User: How does an antibody grip a largely helical surface where leucines lie among charged side chains? The target is a MerR family transcriptional regulator from Bacillota, possibly one domain of it.

Target sequence: MERDAAGRRRYTEKDVSWIQFIKRLKQTGMPIKQIKAYAALRYEGDATLLQRLHLLESHRLGVLEEKEKWETNLNKLEEKIQVYKDLIVNTGHPANSLR

Starting antibody Fv: VH: EVQLVQSGAEVKKPGASVKVSCKASGYTFDMPFVHWVRQAPGQGLEWMGRINTNDGETNYAQKFQGRVTMTRDTSISTAYMELSRLRSDDTAVYYCARQLLAYWGQGTLVTVSS VL: QSVLTQPPSVSEAPRQRVTISCSGSSSKIDKVKIHWYQQLPGKAPKLLIYYNDRRLAGVSDRFSGSKSGTSASLAISGLQSEDEADYYCAAHDVSGDAYVFGGGTKLTVL

Here is the predicted structure of the unmutated complex.
């Protein structure tokens, strides 16, 4: 972190990039506890590069599982939507199975 | 490093139930899904189901529907799999796995014998 | 019963390349993501490849995955004796929200 001519704290471009990345981790569902663990490892420098990679890769695997859950949910919704479209085209008589 | 530690081997009689535990340690377990997979001696891997440890929502393979119950205790980071009405063909190593089945427990041998 | 079909065994000489196939019982394999696991004797499975062709960190680049048409493949180059293991493909079936394993392939290095 740098200071301006008045001694006030200011963020560098690297500080902004870091904050933006932490924000994205939070948005992907990483809990604050895990984010703090990741930040602590980064503070230790290059000795923890492999540990940080493993932490992020483990998180990615979990995010992919959440994506799979939502793909399943969307697929079921799309099937139901198609049933309604077919009924509207065919007769205007809703089938009891649509209820 | 990621660690899943399971409860020890068990011997059961037909008709009994078994409950296997899977305790997670490490800061890399940030997503809630725990899978259970079994392997009979000399056989392949068989997915049994999964639980979302945040809300307890379960999804079981059809073969085990009605016999398997998956639960968790979030206060001790532990998931459980209980299999009821055991038969001899339930003899297997039971594994827990997490994070797209990337991280596996050591396995728990359950032997069902008369 | 598995919807993913693997050959029961494959063998190849040291330093050579082997492929292990994984195919679906229908044309649905083109819509699923295939994962590959190695299981050494007496050990828990180890994830090698996920989402068809993504290698897990720490896995040797001798291992690669691919998917084309109705088939997925795990390739192992520069075969070594420690590669002798059982290999499983797996997939998440979106329609059933369930995981399925192939029957497994025993690799022998002769």
């Amino acid at each position: 972190m740098e200071r301006d001519a008045a001694g006030r704290r200011r963020y560098t471009e690297k500080d902004v990039s870091w904050i933006q990345f932490i924000k994205r981790l939070k948005q992907t569902g990483m809990p604050i506890k895990q984010i703090k663990a990741y930040a602590a490892l980064r503070y230790e420098g290059d000795a923890t590069l492999l540990q940080r990679l493993h932490l992020l890769e483990s998180h990615r695997l979990g995010v992919l599982e959440e994506k799979e859950k939502w793909e399943t949910n969307l697929n079921k919704l799309e099937e139901k939507i198609q049933v309604y479209k077919d009924l509207i085209v065919n007769t205007g008589h809703p089938a009891n199975s649509l209820r | 490093e990621v660690q899943l530690v399971q409860s020890g081997a068990e011997v059961k009689k037909p008709g009994a139930s078994v409950k296997v535990s899977c305790k997670a340690s490490g800061y890399t377990f940030d997503m809630p899904f725990v899978h259970w997979v079994r392997q009979a001696p000399g056989q392949g891997l068989e997915w049994m189901g999964r639980i979302n440890t945040n809300d307890g929502e379960t999804n079981y393979a059809q073969k085990f529907q009605g016999r398997v119950t998956m639960t968790r205790d979030t206060s001790i980071s532990t998931a459980y799999m209980e299999l009821s009405r055991l038969r001899s063909d339930d003899t297997a190593v039971y594994y827990c796995a997490r994070q797209l089945l990337a991280y596996w427990g050591q396995g728990t041998l359950v032997t069902v014998s008369s | 019963q598995s919807v993913l079909t693997q050959p029961p065994s494959v063998s190849e000489a040291p330093r050579q390349r082997v492929t292990i196939s994984c195919s679906g019982s229908s044309s649905k394999i083109d819509k699923v993501k295939i994962h590959w696991y190695q299981q050494l004797p007496g050990k828990a499975p180890k994830l090698l490849i996920y989402y068809n062709d993504r290698r897990l960190a720490g896995v040797s680049d001798r291992f690669s995955g691919s998917k084309s048409g109705t088939s997925a493949s795990l390739a192992i180059s520069g075969l070594q004796s420690e590669d002798e293991a059982d290999y499983y493909c797996a997939a998440h079936d979106v329609s059933g929200d369930a995981y399925v394993f192939g029957g497994g392939t025993k690799l022998t290095v002769l």

Expert: It has to cover nonpolar patches while finding partners for the polar groups it buries. All structures and binding outcomes here are computed, not measured. Numbering is sequential along each chain; antibody residues are marked heavy or light, and the rest are the target's.

User: Heavy Asp30 touches Pro31 and Gln34 and hydrogen-bonds to His59, light Ser95 grazes Asn75 and Lys76, and light Tyr99 hydrogen-bonds to Glu68. Is the heavy p.Asp30Leu/light p.Ser95Arg/light p.Tyr99Ser variant a weaker or stronger partner?

Expert: Weaker, it appears from the prediction, so the parent sequence, the best so far, stays. Light Arg95 gains a backbone hydrogen bond with Lys76, but the other two positions disengage, which probably costs more.

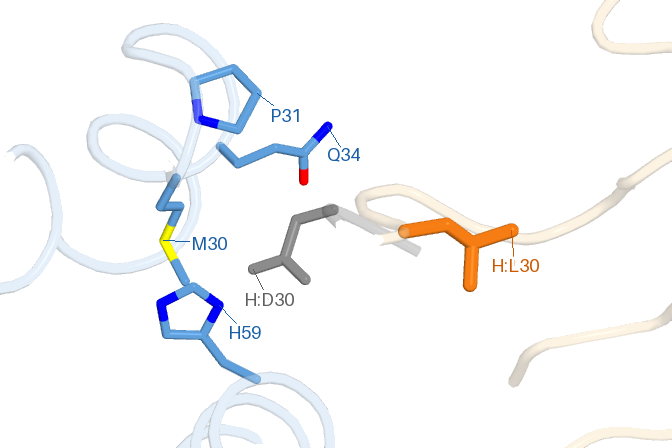
Heavy p.Asp30Leu near target Pro31, Gln34 and His59, with the old side chain gray, the new orange and target residues blue. These views use one predicted model apiece and draw its polar contacts as dashes; only those that persist from model to model count as bonds in the text.

User: Heavy Leu100 rests on Leu61 and Glu65, with a backbone hydrogen bond to the latter; light Leu56 grazes Leu61, and light Asp97 touches Thr72. Does heavy p.Leu100Phe/light p.Leu56Trp/light p.Asp97Thr damage the interface?

Expert: Yes, predicted binding suffers greatly. No reliable arrangement emerges, so contacts cannot explain why.

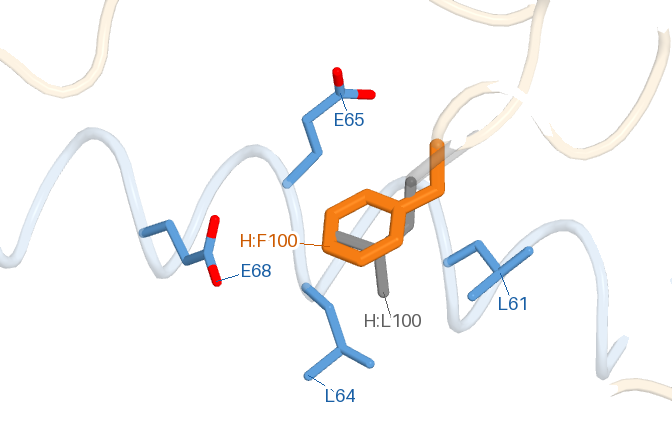
Heavy p.Leu100Phe near target Leu61, Leu64 and Glu65.

User: Heavy Met31 touches Gly62, while light His92 and light Tyr99 meet Glu68. Does heavy p.Met31Tyr/light p.His92Phe/light p.Tyr99Trp give a stronger partner than the parent sequence?

Expert: No, an equivalent one is predicted, and it is not kept. Heavy Tyr31 adds hydrogen bonds to Gln34 and His59, and light Phe92 still touches Glu68, but light Trp99 loses the hydrogen bond there. Gain and loss may cancel.

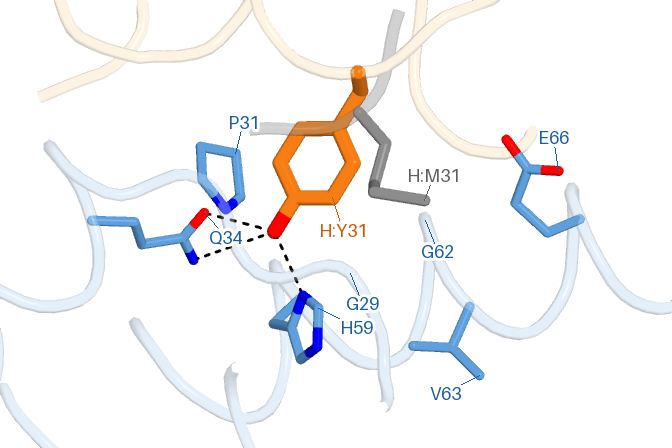
Heavy p.Met31Tyr near target Gln34, His59 and Gly62.

User: Is binding gained or reduced with heavy p.Met31Tyr alone, starting from that same Gly62 contact?

Expert: Gained, as modelled, and this becomes the parent sequence. The ring spans Pro31, Gln34, His59 and Gly62, with hydrogen bonds to Gln34 and His59. Tyrosine seems to suit this partly polar patch, and the two light edits apparently masked its benefit.

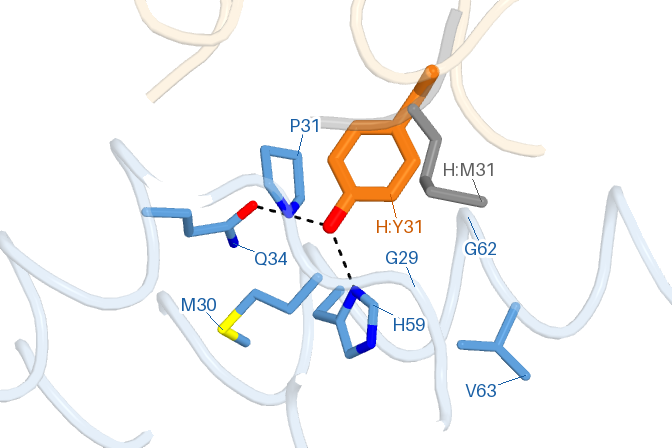
Heavy p.Met31Tyr near target Pro31, Gln34 and His59.

User: Heavy Asp30 now touches only Pro31, and heavy Asn52 has no lasting contact. Does heavy p.Asp30Asn/heavy p.Asn52Arg strengthen, weaken or preserve binding?

Expert: Preserves it, by this prediction, so the parent sequence stays. Heavy Asn30 keeps Pro31. Heavy Arg52 forms a salt bridge with Glu66 but lies against Lys69, whose like charge may offset the gain.

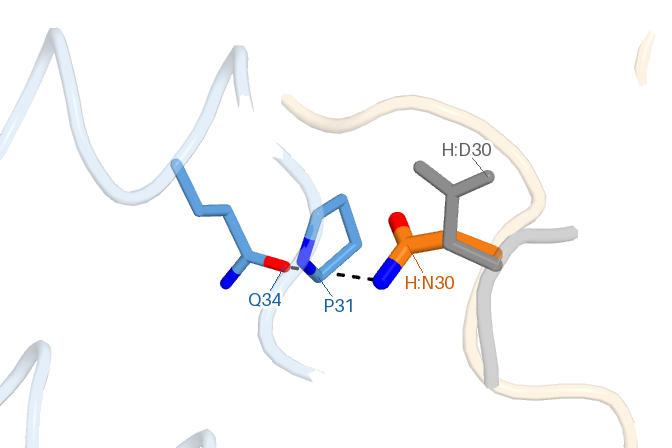
Heavy p.Asp30Asn near target Pro31 and Gln34.

User: Heavy Tyr31 hydrogen-bonds to Gln34 and His59, and heavy Gln99 to Ser58. Is heavy p.Tyr31Phe/heavy p.Gln99Glu a weaker or stronger partner?

Expert: Far weaker, the prediction suggests, with no dependable placement. Losing the hydroxyl or bringing negative charge to a glutamate-rich helix could each contribute.

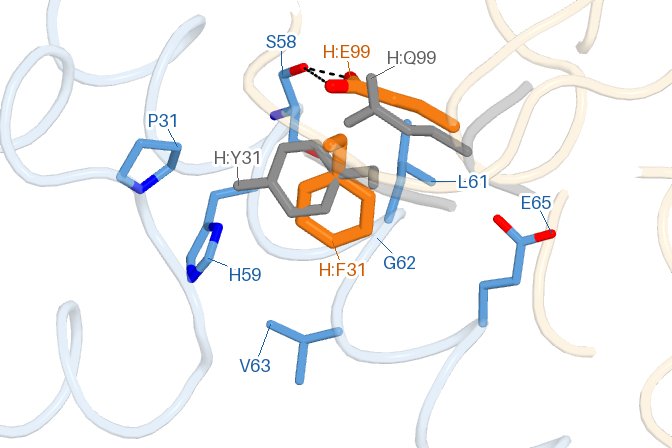
Heavy p.Tyr31Phe/heavy p.Gln99Glu near target Ser58, His59 and Glu65.

User: Alongside those heavy Tyr31 bonds, heavy Tyr103 hydrogen-bonds to Ser58 and touches Leu61, and light Tyr99 hydrogen-bonds to Glu68. Can you tell whether heavy p.Tyr31Phe/heavy p.Tyr103Asn/light p.Tyr99Ser damages the interface?

Expert: Yes, modelled binding suffers severely, and the complex is too uncertain to read. Removing three tyrosines may release too many attachments at once.

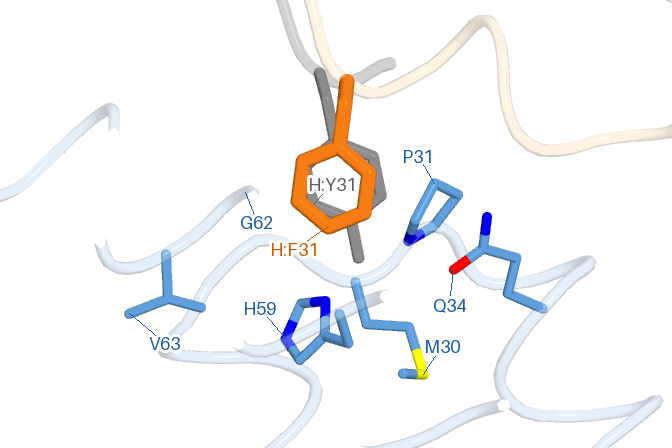
Heavy p.Tyr31Phe near target Gln34 and His59.

User: Heavy Leu100 covers Leu61, Leu64 and Glu65, light Tyr51 touches Leu64, and light Leu56 grazes Leu61. Does heavy p.Leu100Met/light p.Tyr51Phe/light p.Leu56Trp give a stronger partner?

Expert: No, a weaker one is predicted. Light Trp56 covers Glu57, Ser58 and Leu61, and light Phe51 reaches Glu68. However, heavy Met100 leaves Leu61 and light Tyr99 loses its Glu68 hydrogen bond, which may outweigh the added surface.

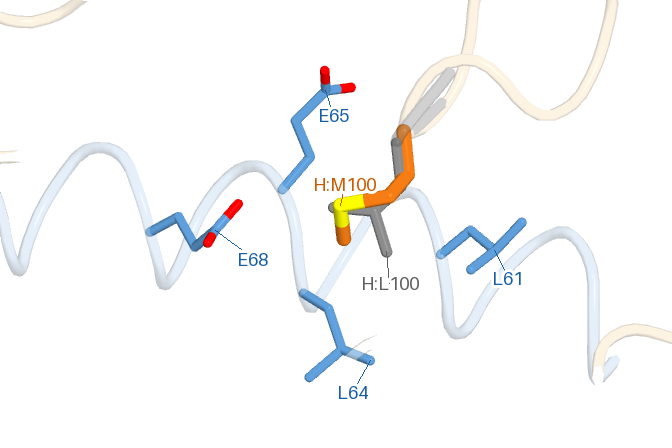
Heavy p.Leu100Met near target Leu61, Leu64 and Glu65.

User: Light His92 rests against Glu68, and light Tyr99 hydrogen-bonds to it. Is binding gained or reduced with light p.His92Phe/light p.Tyr99Arg?

Expert: Neither; predicted binding is about unchanged, and the parent sequence stays. Light Phe92 keeps the contact, while light Arg99 forms salt bridges with Glu65 and Glu68. The cost of stripping water from those charges may absorb the benefit.

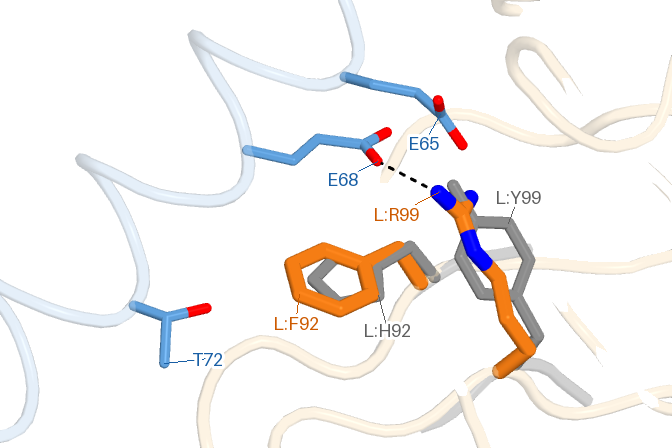
Light p.His92Phe/light p.Tyr99Arg near target Glu65, Glu68 and Thr72.

User: Heavy Tyr27 lies against Gln34. Does heavy p.Tyr27Trp strengthen, weaken or preserve binding?

Expert: Preserves it, by the computed estimate, and the edit is not adopted. The larger ring meets the same Gln34, apparently adding little.

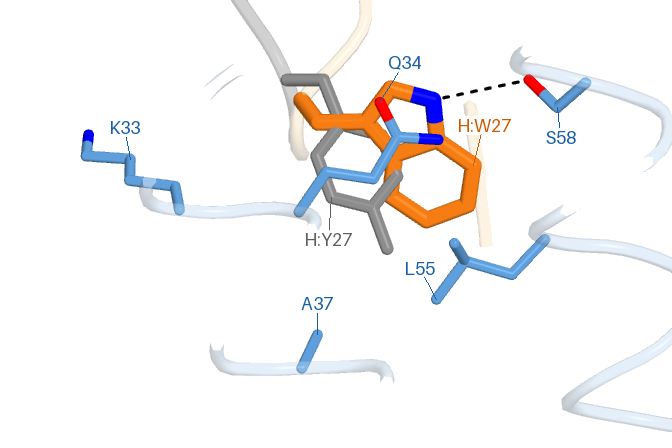
Heavy p.Tyr27Trp near target Lys33, Gln34 and Ser58.

User: Heavy Tyr27 touches Gln34, light Arg54 sits near the like-charged Arg60, and light Asp97 hydrogen-bonds to Thr72. Is heavy p.Tyr27Leu/light p.Arg54Met/light p.Asp97Ser weaker or stronger?

Expert: Apparently neither, as modelled, so the parent sequence stands. All three new residues only brush the target, and relief from repulsion may balance the lost contacts.

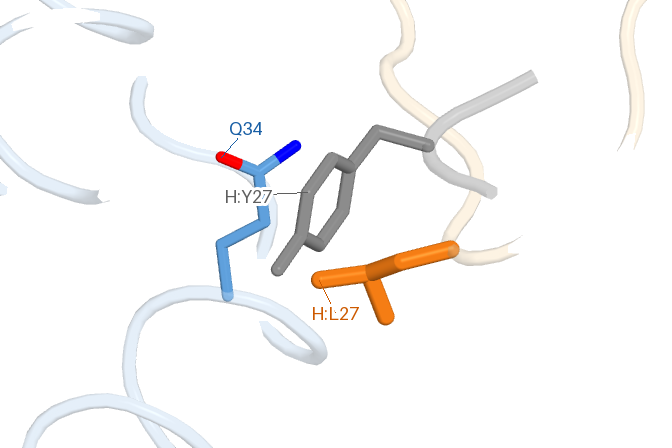
Heavy p.Tyr27Leu near target Gln34, with the old binder laid onto the new pose.

User: Heavy Tyr27 shares Gln34 with heavy Tyr31, which also covers Pro31, His59 and Gly62. Does heavy p.Tyr27Phe/heavy p.Tyr31Ile damage the interface?

Expert: Yes, binding is expected to suffer. Heavy Phe27 disengages and heavy Ile31 merely skims Gln34. Since heavy position 27 tolerates other replacements, losing heavy Tyr31 is the likelier cause, though this trial does not isolate it.

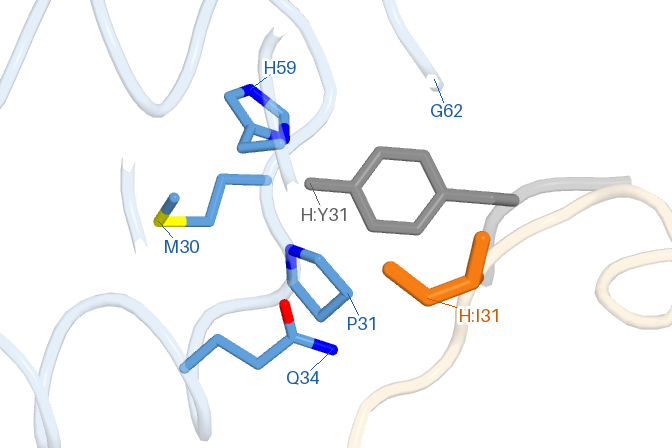
Heavy p.Tyr31Ile near target Pro31, Gln34 and His59.

User: Does heavy p.Tyr27Leu alone, replacing the ring against Gln34, give a stronger partner?

Expert: No, an equivalent one is predicted, leaving the parent sequence in place. Leucine touches Lys33 and Gln34, suggesting that a ring is optional here.

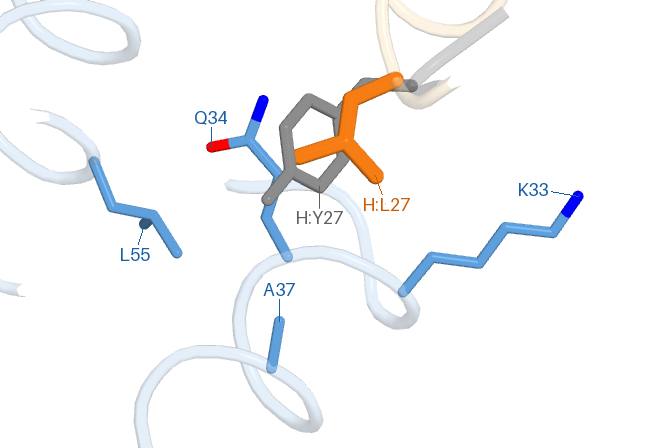
Heavy p.Tyr27Leu near target Lys33 and Gln34.

User: Heavy Tyr27 meets Gln34, and light Ala57 meets His54. Is binding gained or reduced with heavy p.Tyr27Trp/light p.Ala57Ile?

Expert: Gained, in the prediction, and both edits enter the parent sequence. Heavy Trp27 touches Gln34 and Ser58. Light Ile57 covers Leu53, His54 and Glu57, with a backbone hydrogen bond to Glu57, which light Tyr50 and light Leu56 now also engage. Tryptophan alone was neutral, so isoleucine's greater reach probably drives the gain, although the two may cooperate.

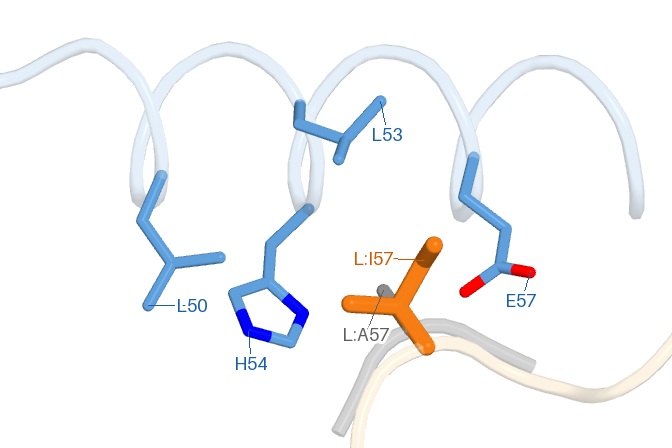
Light p.Ala57Ile near target Leu53, His54 and Glu57.

User: Heavy Gln99 hydrogen-bonds to Ser58, while heavy Thr28 and light Val32 lack lasting contacts. Does heavy p.Thr28Leu/heavy p.Gln99Leu/light p.Val32Leu strengthen, weaken or preserve binding?

Expert: Strengthens, by this prediction, and all three join the parent sequence. Heavy Leu99 trades the hydrogen bonds for contact with Leu61, and light Val94 reaches Glu71. Burying nonpolar surface may help, but the other two leucines, though still off the target, could contribute by shaping loops.

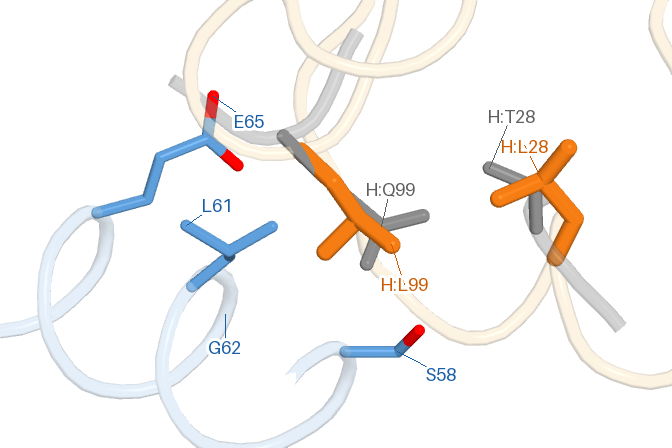
Heavy p.Gln99Leu/heavy p.Thr28Leu, shown with target Ser58, Leu61 and Glu65.

User: Heavy Tyr31 fills the patch around His59, and heavy Leu99 touches Leu61. Light Tyr50, in the framework, covers Leu61 and Leu64 and hydrogen-bonds to Glu57. Is heavy p.Tyr31Arg/heavy p.Leu99Phe/light p.Tyr50Gly weaker or stronger?

Expert: Much weaker, it appears from the modelling. Heavy Arg31 keeps only His59 and Gly62, heavy Phe99 shifts to Ser58, and light Gly50 loses contact. Uncovering the target's leucines plausibly accounts for part of the drop.

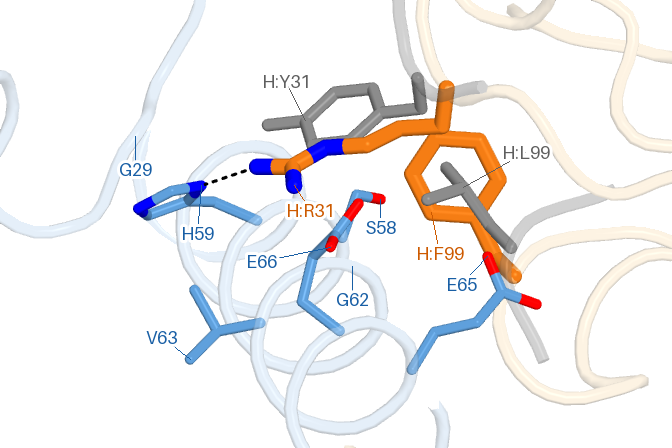
Heavy p.Tyr31Arg/heavy p.Leu99Phe near target Ser58, His59 and Gly62.

User: Which design is best overall?

Expert: The one carrying heavy p.Tyr27Trp/heavy p.Thr28Leu/heavy p.Met31Tyr/heavy p.Gln99Leu/light p.Val32Leu/light p.Ala57Ile. It is predicted to bind far better than the start, with moderate confidence in its interface.

Final sequence: VH: EVQLVQSGAEVKKPGASVKVSCKASGWLFDYPFVHWVRQAPGQGLEWMGRINTNDGETNYAQKFQGRVTMTRDTSISTAYMELSRLRSDDTAVYYCARLLLAYWGQGTLVTVSS VL: QSVLTQPPSVSEAPRQRVTISCSGSSSKIDKLKIHWYQQLPGKAPKLLIYYNDRRLIGVSDRFSGSKSGTSASLAISGLQSEDEADYYCAAHDVSGDAYVFGGGTKLTVL

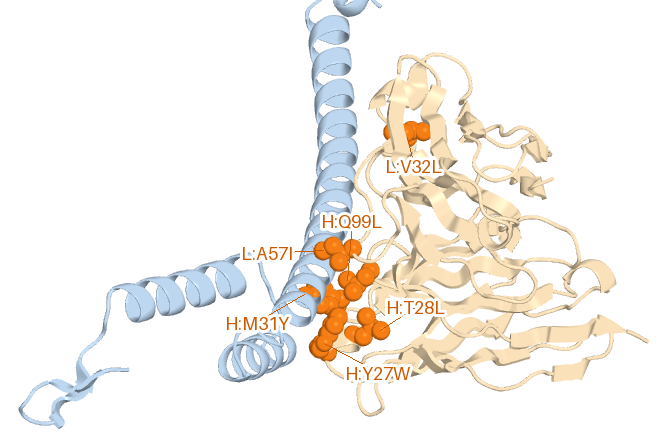
The final complex, with the target pale blue, the binder pale orange and side chains that differ from the start as orange spheres.

User: What does this target want from a binder?

Expert: The predictions favor tyrosine at heavy position 31, combining a broad ring with hydrogen bonds to Gln34 and His59. Along the helix, they favor aliphatic side chains: light Ile57 against Leu53, heavy Leu99 against Leu61, and heavy Leu100 across Leu61 and Leu64, though that evidence comes from combined edits. The neighboring glutamates take hydrogen-bond donors, with light Tyr50 at Glu57, heavy His35 at Glu65 and light Tyr99 at Glu68. Heavy position 27 accepts tyrosine, tryptophan or leucine.

They disfavor combinations that shrink the contacting tyrosines or put phenylalanine at heavy position 99 or 100, and designs with added salt bridges show no net gain.